# Tuning a minibinder against a phage tail protein

Our target is phage major tail protein 2 from Bacillota, or possibly one domain of it: MANAYIGVYKGSLTLGGTDGTRVFEGDGTAAISITLNATNNEVSAPIKLALRCANTPVPYQTVGNTTVSLTGTTASKWKLILKNSDTAPTQAEIDAVTYNNSLTISTVVGTTNYIFWAVAKATSDETPQNDTSVDISVSSTIEAV

We start from this 86-residue minibinder: QPEPYVVRFKEGNQTLGLRFKSEEEAERFLAALEAERRARRAGEPPPDAEAFAPYPDNVQPISDEELERLIENARRLLRERRRARQ

A model of the two together, with the target as the first chain:
């Protein structure tokens, strides 16, 4: 189930925009997923994501820190990169982050896109072709503006 | 000087706080939660979303267990706030 106040978005996203498709956190109906070639230990291109608060019936915003983390049995195959930019992370920025991490966002997230990124890997020790997916967990305090 | 009031709950994979600007706002929210609980027990329609303002999620997606947890958290917040004033 999705709360009415803050959400994660995927797809065609613009920094500061209100675009994209909502990910329904933890219910699996719109999980972040990608198909990778497990026999090659493939690592995905960076996947653009956004966090934003709802603007209806009133605008909402975060108070204090927001934590974004990974949940589910596949969390070890994913990592999150904190980069609030339309420019994808470089390989060096990706390599600096450990799998199954969390992000702390210390700025106010309002009703427009706050950009962050995800990367997934496949491993060759299982089936040759895998879909891999993950759920995202958000912990935040929300206020009406 | 108003004090921050935060009622915390879990919804799906999200752990959220809702910040109220006053004791009165939090009391109205608690009353709305209690009315939702009464409606569920009676098999009646939920309260209007406006009863939950400024957070008008009428809590229909929230399980009975989460609703009980929200009510308890709101009550605890209000008790702690009242004791701090004494």
């Amino acid at each position: 189930m999705a709360n009415a106040y803050i959400g994660v978005y995927k797809g065609s996203l613009t920094l500061g925009g209100t675009d994209g498709t909502r990910v329904f956190e933890g219910d699996g109906t719109a999980a972040i997923s990608i198909t990778l070639n497990a026999t090659n230990n493939e690592v995905s291109a960076p996947i653009k994501l956004a966090l934003r608060c709802a603007n209806t019936p009133v605008p909402y915003q975060t108070v204090g820190n927001t934590t974004v983390s990974l949940t589910g049995t596949t969390a070890s195959k994913w990592k999150l990169i904190l980069k609030n930019s339309d420019t994808a992370p470089t390989q060096a920025e990706i390599d600096a982050v450990t799998y199954n991490n969390s992000l702390t966002i210390s700025t106010v997230v309002g009703t427009t896109n706050y950009i962050f990124w995800a990367v997934a890997k496949a491993t060759s020790d299982e089936t040759p072709q895998n879909d891999t997916s993950v759920d995202i967990s958000v912990s935040s305090t929300i206020e009406a503006v | 000087q108003p004090e921050p009031y935060v009622v915390r709950f879990k919804e799906g994979n999200q752990t959220l706080g809702l910040r109220f600007k006053s004791e009165e706002e939090a009391e109205r929210f608690l009353a709305a939660l209690e009315a939702e609980r009464r409606a569920r027990r009676a098999g009646e329609p939920p309260p209007d979303a406006e009863a939950f303002a400024p957070y008008p999620d009428n809590v229909q997606p929230i399980s009975d267990e989460e609703l009980e947890r929200l009510i308890e958290n709101a009550r605890r917040l209000l008790r702690e706030r009242r004791r701090a004033r004494q």

Let's look at the site. The target offers a strand from Ser137 to Ala144, an N-terminal stretch from Met1 to Tyr5, and a patch around Pro57 and Tyr60. The binder pairs its second strand with that target strand and extends a loop toward the patch.

Nobody has measured binding here; every structure and outcome is a computed prediction. Each mutant is compared with its parent, the best design so far.

## Threonine 15 to glutamate, proline 54 to asparagine

Binder Thr15 pairs its backbone with target Val138 and Ser140, while Pro54 hydrogen-bonds through its backbone to target Tyr60 and rests against Ala144. The mutant's predicted affinity is lower than the parent's. Glu15 keeps the pairing, but Asn54 lets go and the binder shifts, so I suspect the loop mutation.

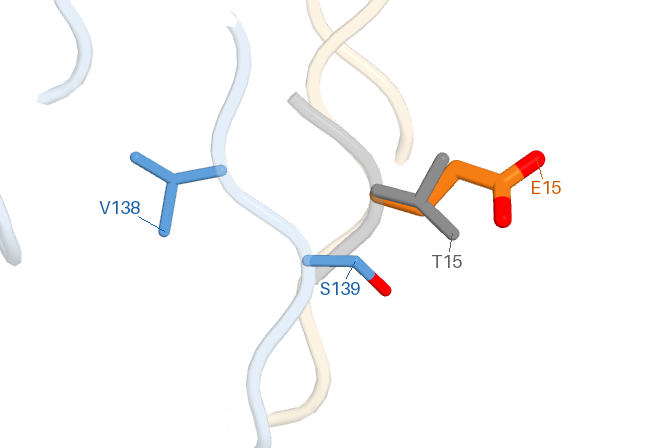
Threonine 15 to glutamate, with the old side chain gray, the new one orange, and target Val138 and Ser139 blue. In every panel, a dashed line is a polar contact in that particular model; the text follows the consensus of the predictions, so the two can differ.

## Phenylalanine 9 to isoleucine, glycine 12 to asparagine

Binder Phe9 leans on target Tyr5, and Gly12 grazes target Glu25. In the modelled complex, this pair is an affinity-reducing change. The binder moves, with Asn12 hydrogen-bonding to the backbone of target Met1 and Ile9 disengaged. Perhaps the new bond cannot repay the lost aromatic contact.

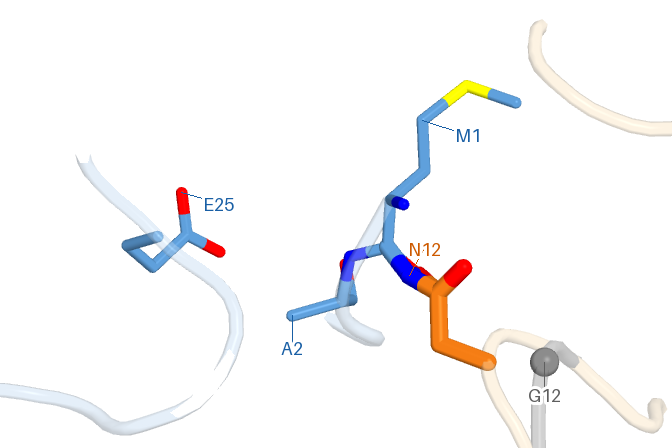
Glycine 12 to asparagine, with target Met1, Ala2 and Glu25.

## Leucine 16 to threonine, tyrosine 55 to phenylalanine

Binder Leu16 touches target Asn3 and Ser140. Binder Tyr55 nestles against target Tyr5 and Tyr60 and hydrogen-bonds to the backbone of Ile142 and Ala144. These mutations leave the predicted hold looser. Thr16 finds contacts with target Asn3 and Ile142, but Phe55 only brushes the surface. The missing hydroxyl probably helps seat that ring.

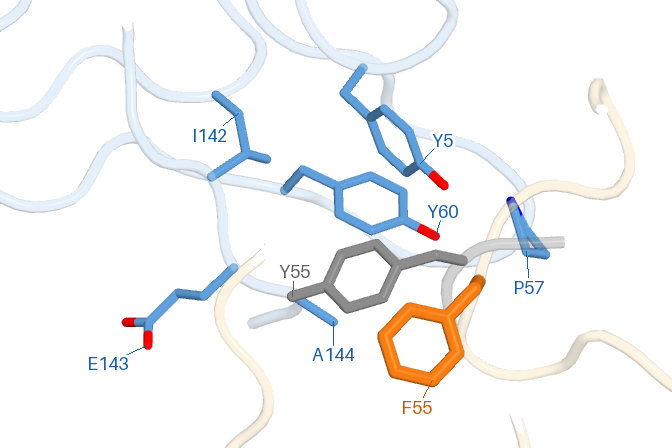
Tyrosine 55 to phenylalanine, with target Tyr5, Tyr60, Ile142 and Ala144.

## Glutamine 14 to glutamate, proline 54 to valine

Binder Gln14 hydrogen-bonds to target Asn3 and Glu25, and Pro54 meets target Tyr60 and Ala144. Here predicted binding suffers badly, and no reliable arrangement of the complex emerges. A negative charge beside target Glu25 could be to blame, as could losing the rigid proline.

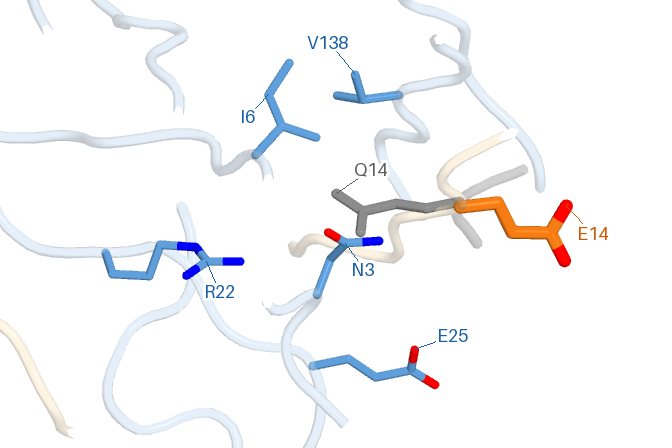
Glutamine 14 to glutamate, with target Asn3, Glu25 and Val138.

## Aspartate 57 to glutamine, asparagine 58 to glycine

Neither of these binder loop residues makes lasting contact with the target. The mutant's computed affinity is higher, and it becomes the parent. Both new residues form backbone hydrogen bonds with target Tyr5, and Gln57 touches target Ala4. Glycine's flexibility may let the loop turn toward that helix, though we cannot divide the credit.

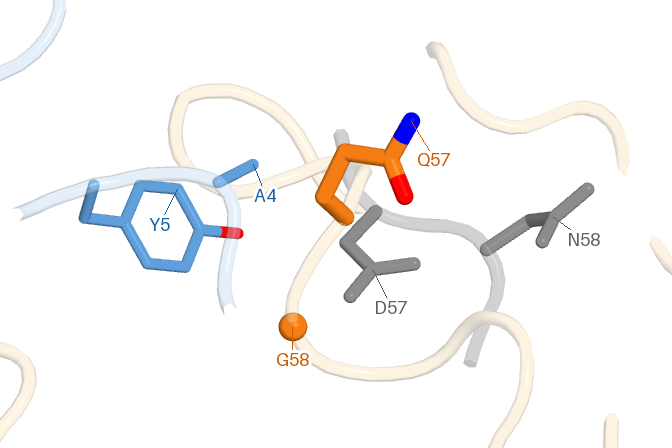
Aspartate 57 to glutamine and asparagine 58 to glycine beside target Ala4 and Tyr5, with the old binder superimposed on the new pose.

## Glutamine 14 to lysine, glutamine 57 to glutamate

Binder Gln14 now contacts target Asn3 and Val138, and Gln57 meets target Ala4 and Tyr5. This pair is predicted to be strongly affinity-reducing. The binder cannot be placed with confidence. Both mutations put a charge where a neutral amide sits, and shielding charges from water may be too costly.

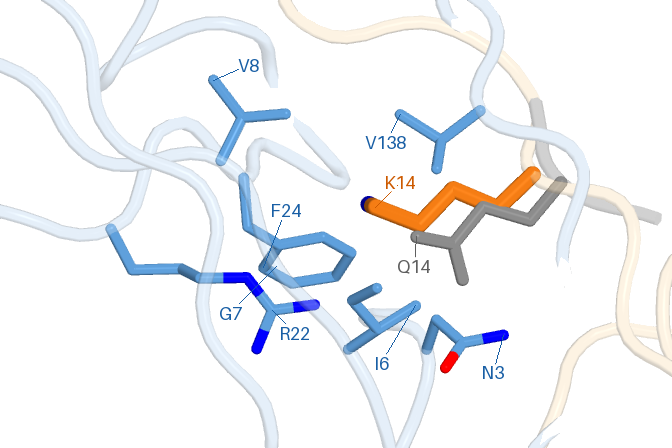
Glutamine 14 to lysine, with target Asn3, Arg22 and Val138.

## Valine 6 to glutamine, leucine 18 to threonine

Binder Val6 rests on target Thr141, and Leu18 on target Tyr5. These mutations leave the modelled hold far looser, with no dependable docking. Making both strand residues polar plausibly weakens a hydrophobic surface that supports the interface or the binder's own fold.

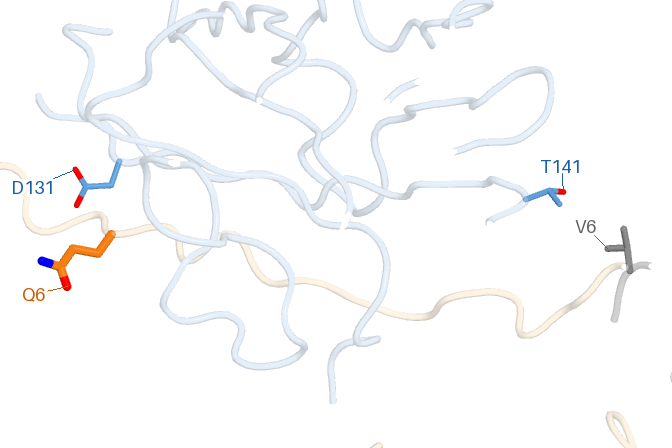
Valine 6 to glutamine, overlaid on the parent's pose, with target Asp131 and Thr141.

## Glutamate 11 to lysine, leucine 16 to glutamine

Binder Glu11 lies against target Met1 and Asn3, and binder Leu16 also touches that asparagine. Predicted binding suffers severely, and the binder's position becomes uncertain. Both polar replacements of Leu16 appear in losing mutants, suggesting a need for hydrophobicity, but the charge reversal could matter too.

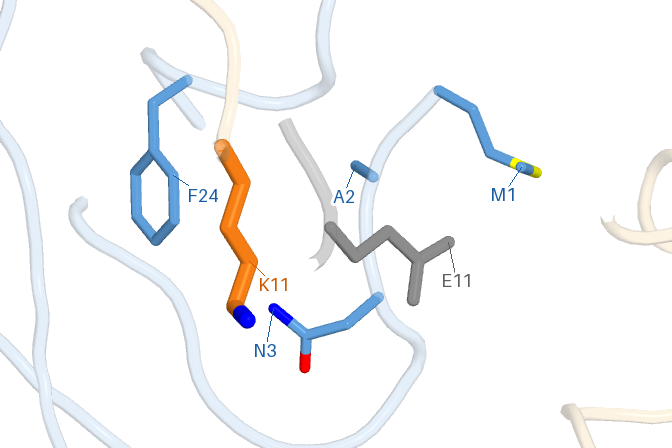
Glutamate 11 to lysine, overlaid on the parent's pose, with target Met1, Ala2, Asn3 and Phe24.

## Glycine 12 to alanine, tyrosine 55 to leucine

Binder Gly12 has no regular partner, whereas Tyr55 bridges target Tyr5, Tyr60 and the strand's end. The expected affinity is far lower, and we get no trustworthy complex. Leucine lacks tyrosine's ring and hydroxyl, a likely cost, although alanine might also strain the binder's turn.

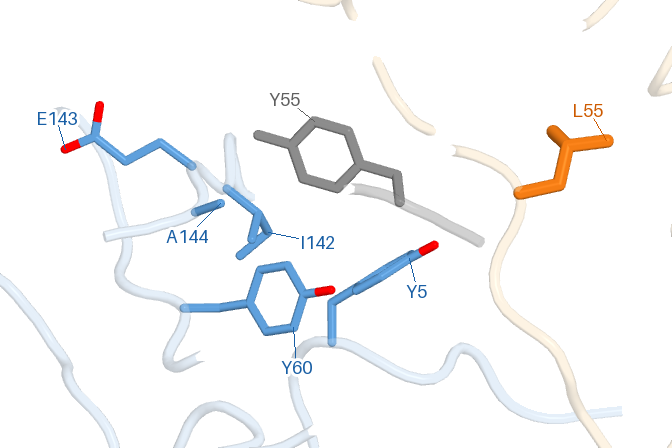
Tyrosine 55 to leucine, overlaid on the parent's pose, with target Tyr5, Tyr60 and Ile142.

## Glutamine 14 to isoleucine

Binder Gln14 hydrogen-bonds to target Asn3 and touches Val138. Alone, this mutation is a strongly affinity-reducing change in the prediction. Ile14 fits against target Asn3, Ile6 and Val138, but the hydrogen bond disappears, the binder shifts, and its Tyr55 loses the bond to target Ile142. Together with the glutamate and lysine mutants, this suggests a preference for a neutral, polar side chain.

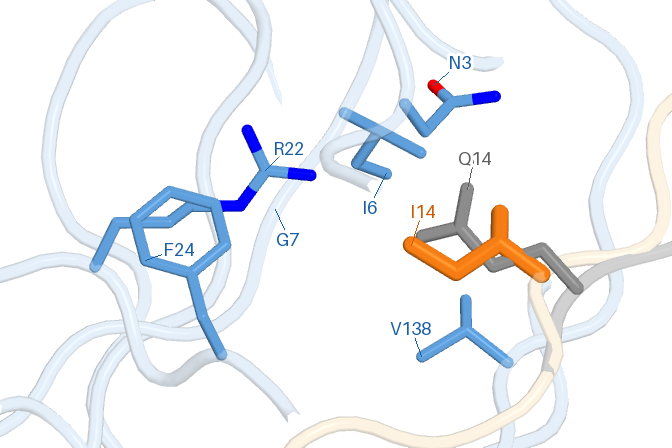
Glutamine 14 to isoleucine, with target Asn3, Ile6 and Val138.

## Proline 61 to aspartate

Binder Pro61 sits against target Met1. The mutation leaves the predicted hold tighter, so we carry it forward. Asp61 itself stays off the target, but binder Leu16, Leu18 and Tyr55 all gather on target Ile142, while some contacts with target Tyr5 and Glu143 go. Releasing the proline may let this hydrophobic cluster settle.

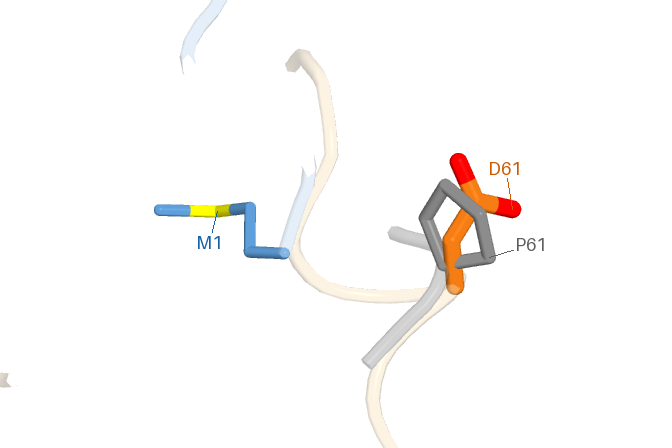
Proline 61 to aspartate, with target Met1.

## Glycine 17 to histidine, lysine 21 to tyrosine

Binder Gly17 pairs with target Ser140 and Ile142, backbone to backbone, and Lys21 hydrogen-bonds to the backbone of target Ala144. Computed binding suffers greatly, leaving no convincing placement. Histidine may crowd the paired strands, though losing the lysine could contribute.

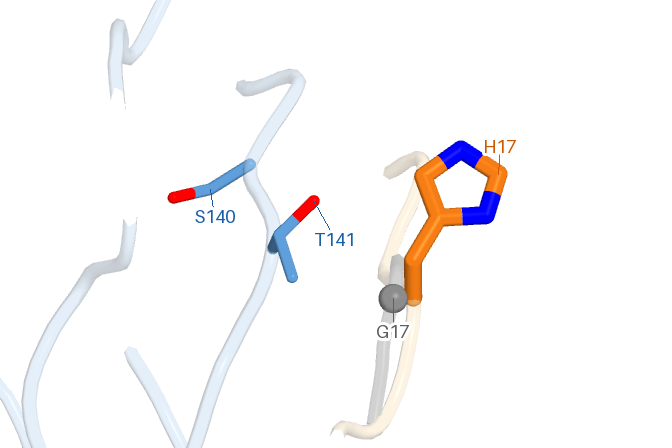
Glycine 17 to histidine, with target Ser140 and Thr141.

## Alanine 26 to leucine, alanine 51 to leucine

Binder Ala26 sits in the first helix and Ala51 in a loop, neither engaging the target. The mutant's predicted affinity is higher, and it becomes the parent. The leucines also stay clear, yet binder Gln14 and Thr15 gain hydrogen bonds to target Val138 and Ser139, respectively. Better internal packing is possible, but no direct contact explains the gain.

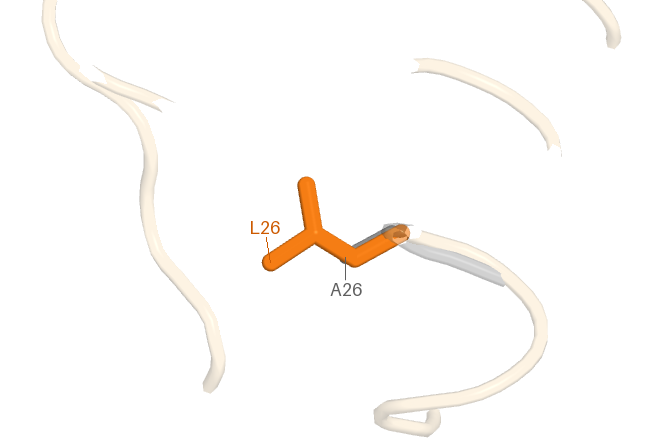
Alanine 26 to leucine, with no target residue near enough to show.

## Lysine 10 to arginine, proline 54 to histidine

Binder Lys10 has no lasting target partner, and Pro54 still meets target Tyr60 and Ala144. In the modelled complex, this pair sharply reduces affinity. Arg10 stays unengaged and His54 keeps proline's contacts, but the binder shifts and its Glu11 loses hydrogen bonds to target Met1 and Ala2. Proline may therefore matter more for loop shape than for contact.

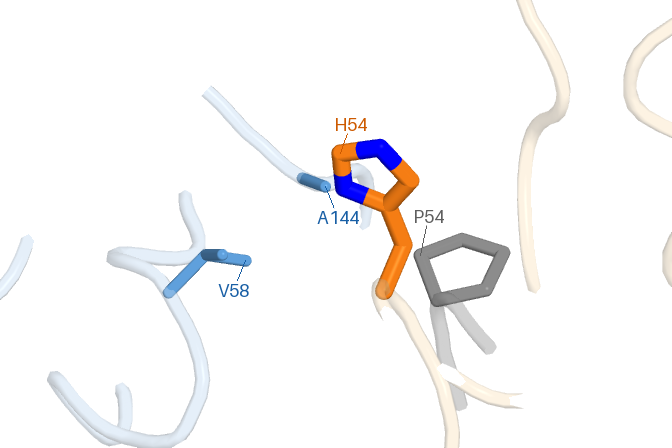
Proline 54 to histidine, with target Val58 and Ala144.

## Proline 54 to histidine, proline 56 to alanine

Binder Pro54 contacts target Tyr60 and Ala144, while Pro56 lies against target Pro57. Replacing both leaves the computed hold much looser. His54 moves to target Val58, Ala56 skims target Tyr5, and the displaced binder again loses its Glu11 hydrogen bonds. This, too, fits a loop that depends on proline's stiffness.

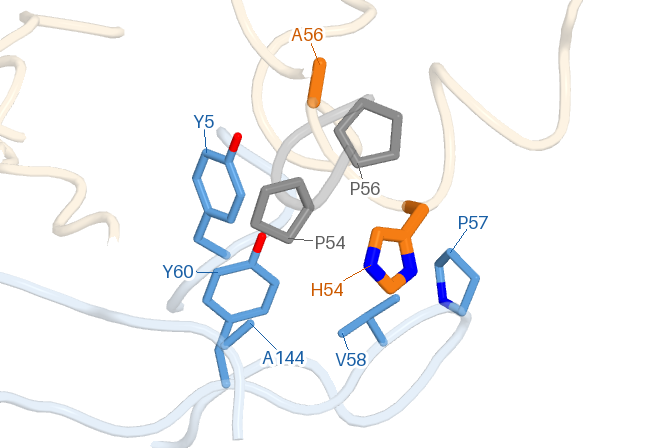
Proline 54 to histidine and proline 56 to alanine, with target Tyr5, Pro57, Val58, Tyr60 and Ala144.

## Glutamate 36 to leucine

Binder Glu36, in the first helix, makes no consistent contact with the target. Predicted binding suffers heavily. Leu36 makes none either, yet binder Glu11 loses its bonds to target Met1 and Ala2, and binder Asn13 pairs with target Gly26. The effect looks indirect, and the contacts don't reveal its cause.

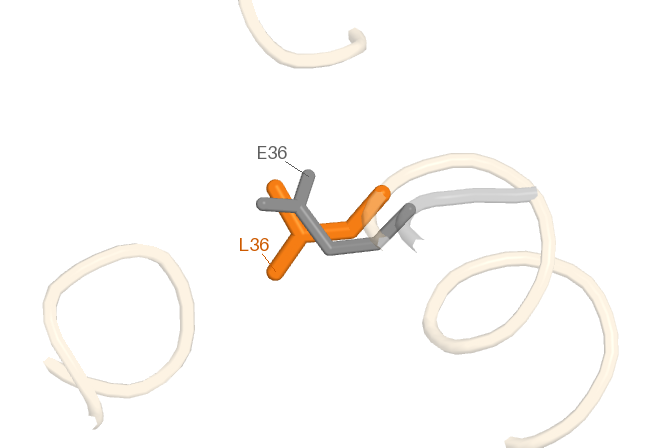
Glutamate 36 to leucine, with no target residue close enough to appear.

## What this target wants from a binder

Our best design carries Leu26, Leu51, Gln57, Gly58 and Asp61: QPEPYVVRFKEGNQTLGLRFKSEEELERFLAALEAERRARRAGEPPPDAELFAPYPQGVQDISDEELERLIENARRLLRERRRARQ

It is predicted to bind far better than the starting design, through a confidently modelled interface.

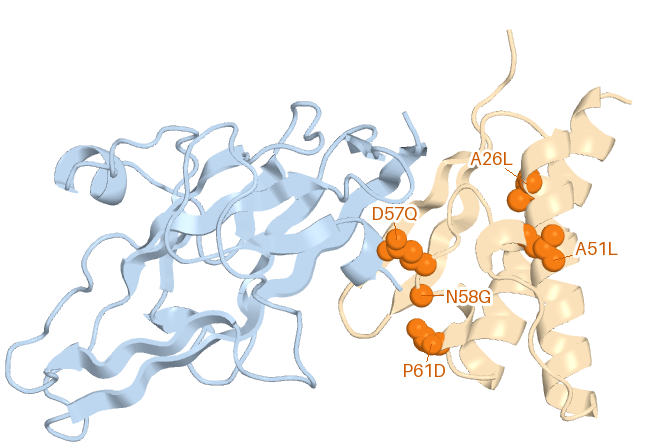
The final complex, with the target pale blue, the binder pale orange, and side chains that differ from the start as orange spheres.

So what should you take away? The predictions favor a binder strand, positions 15 to 19, paired with target Ser139 to Ile142. Along it, they favor a neutral glutamine at 14, a small glycine at 17, and hydrophobic leucines at 16 and 18 covering target Ile142. Binder Arg19, never varied, forms a salt bridge with target Glu143. From the neighboring strand, binder Val6 rests on target Thr141, and Glu11 holds the target's N-terminal backbone.

In the binder's loop, they favor tyrosine at 55, with its ring against target Tyr5 and Tyr60 and its hydroxyl available to the target backbone. Around it go prolines at 54 and 56, then glutamine and glycine at 57 and 58. Most of these preferences rest on paired mutations, so treat them as inferences.

The predictions discourage charge or pure hydrocarbon at binder position 14, polar replacements for the strand leucines, bulk at 17, and removing Tyr55 or its flanking prolines. And watch the positions outside the interface, because mutations there can move predicted affinity in either direction.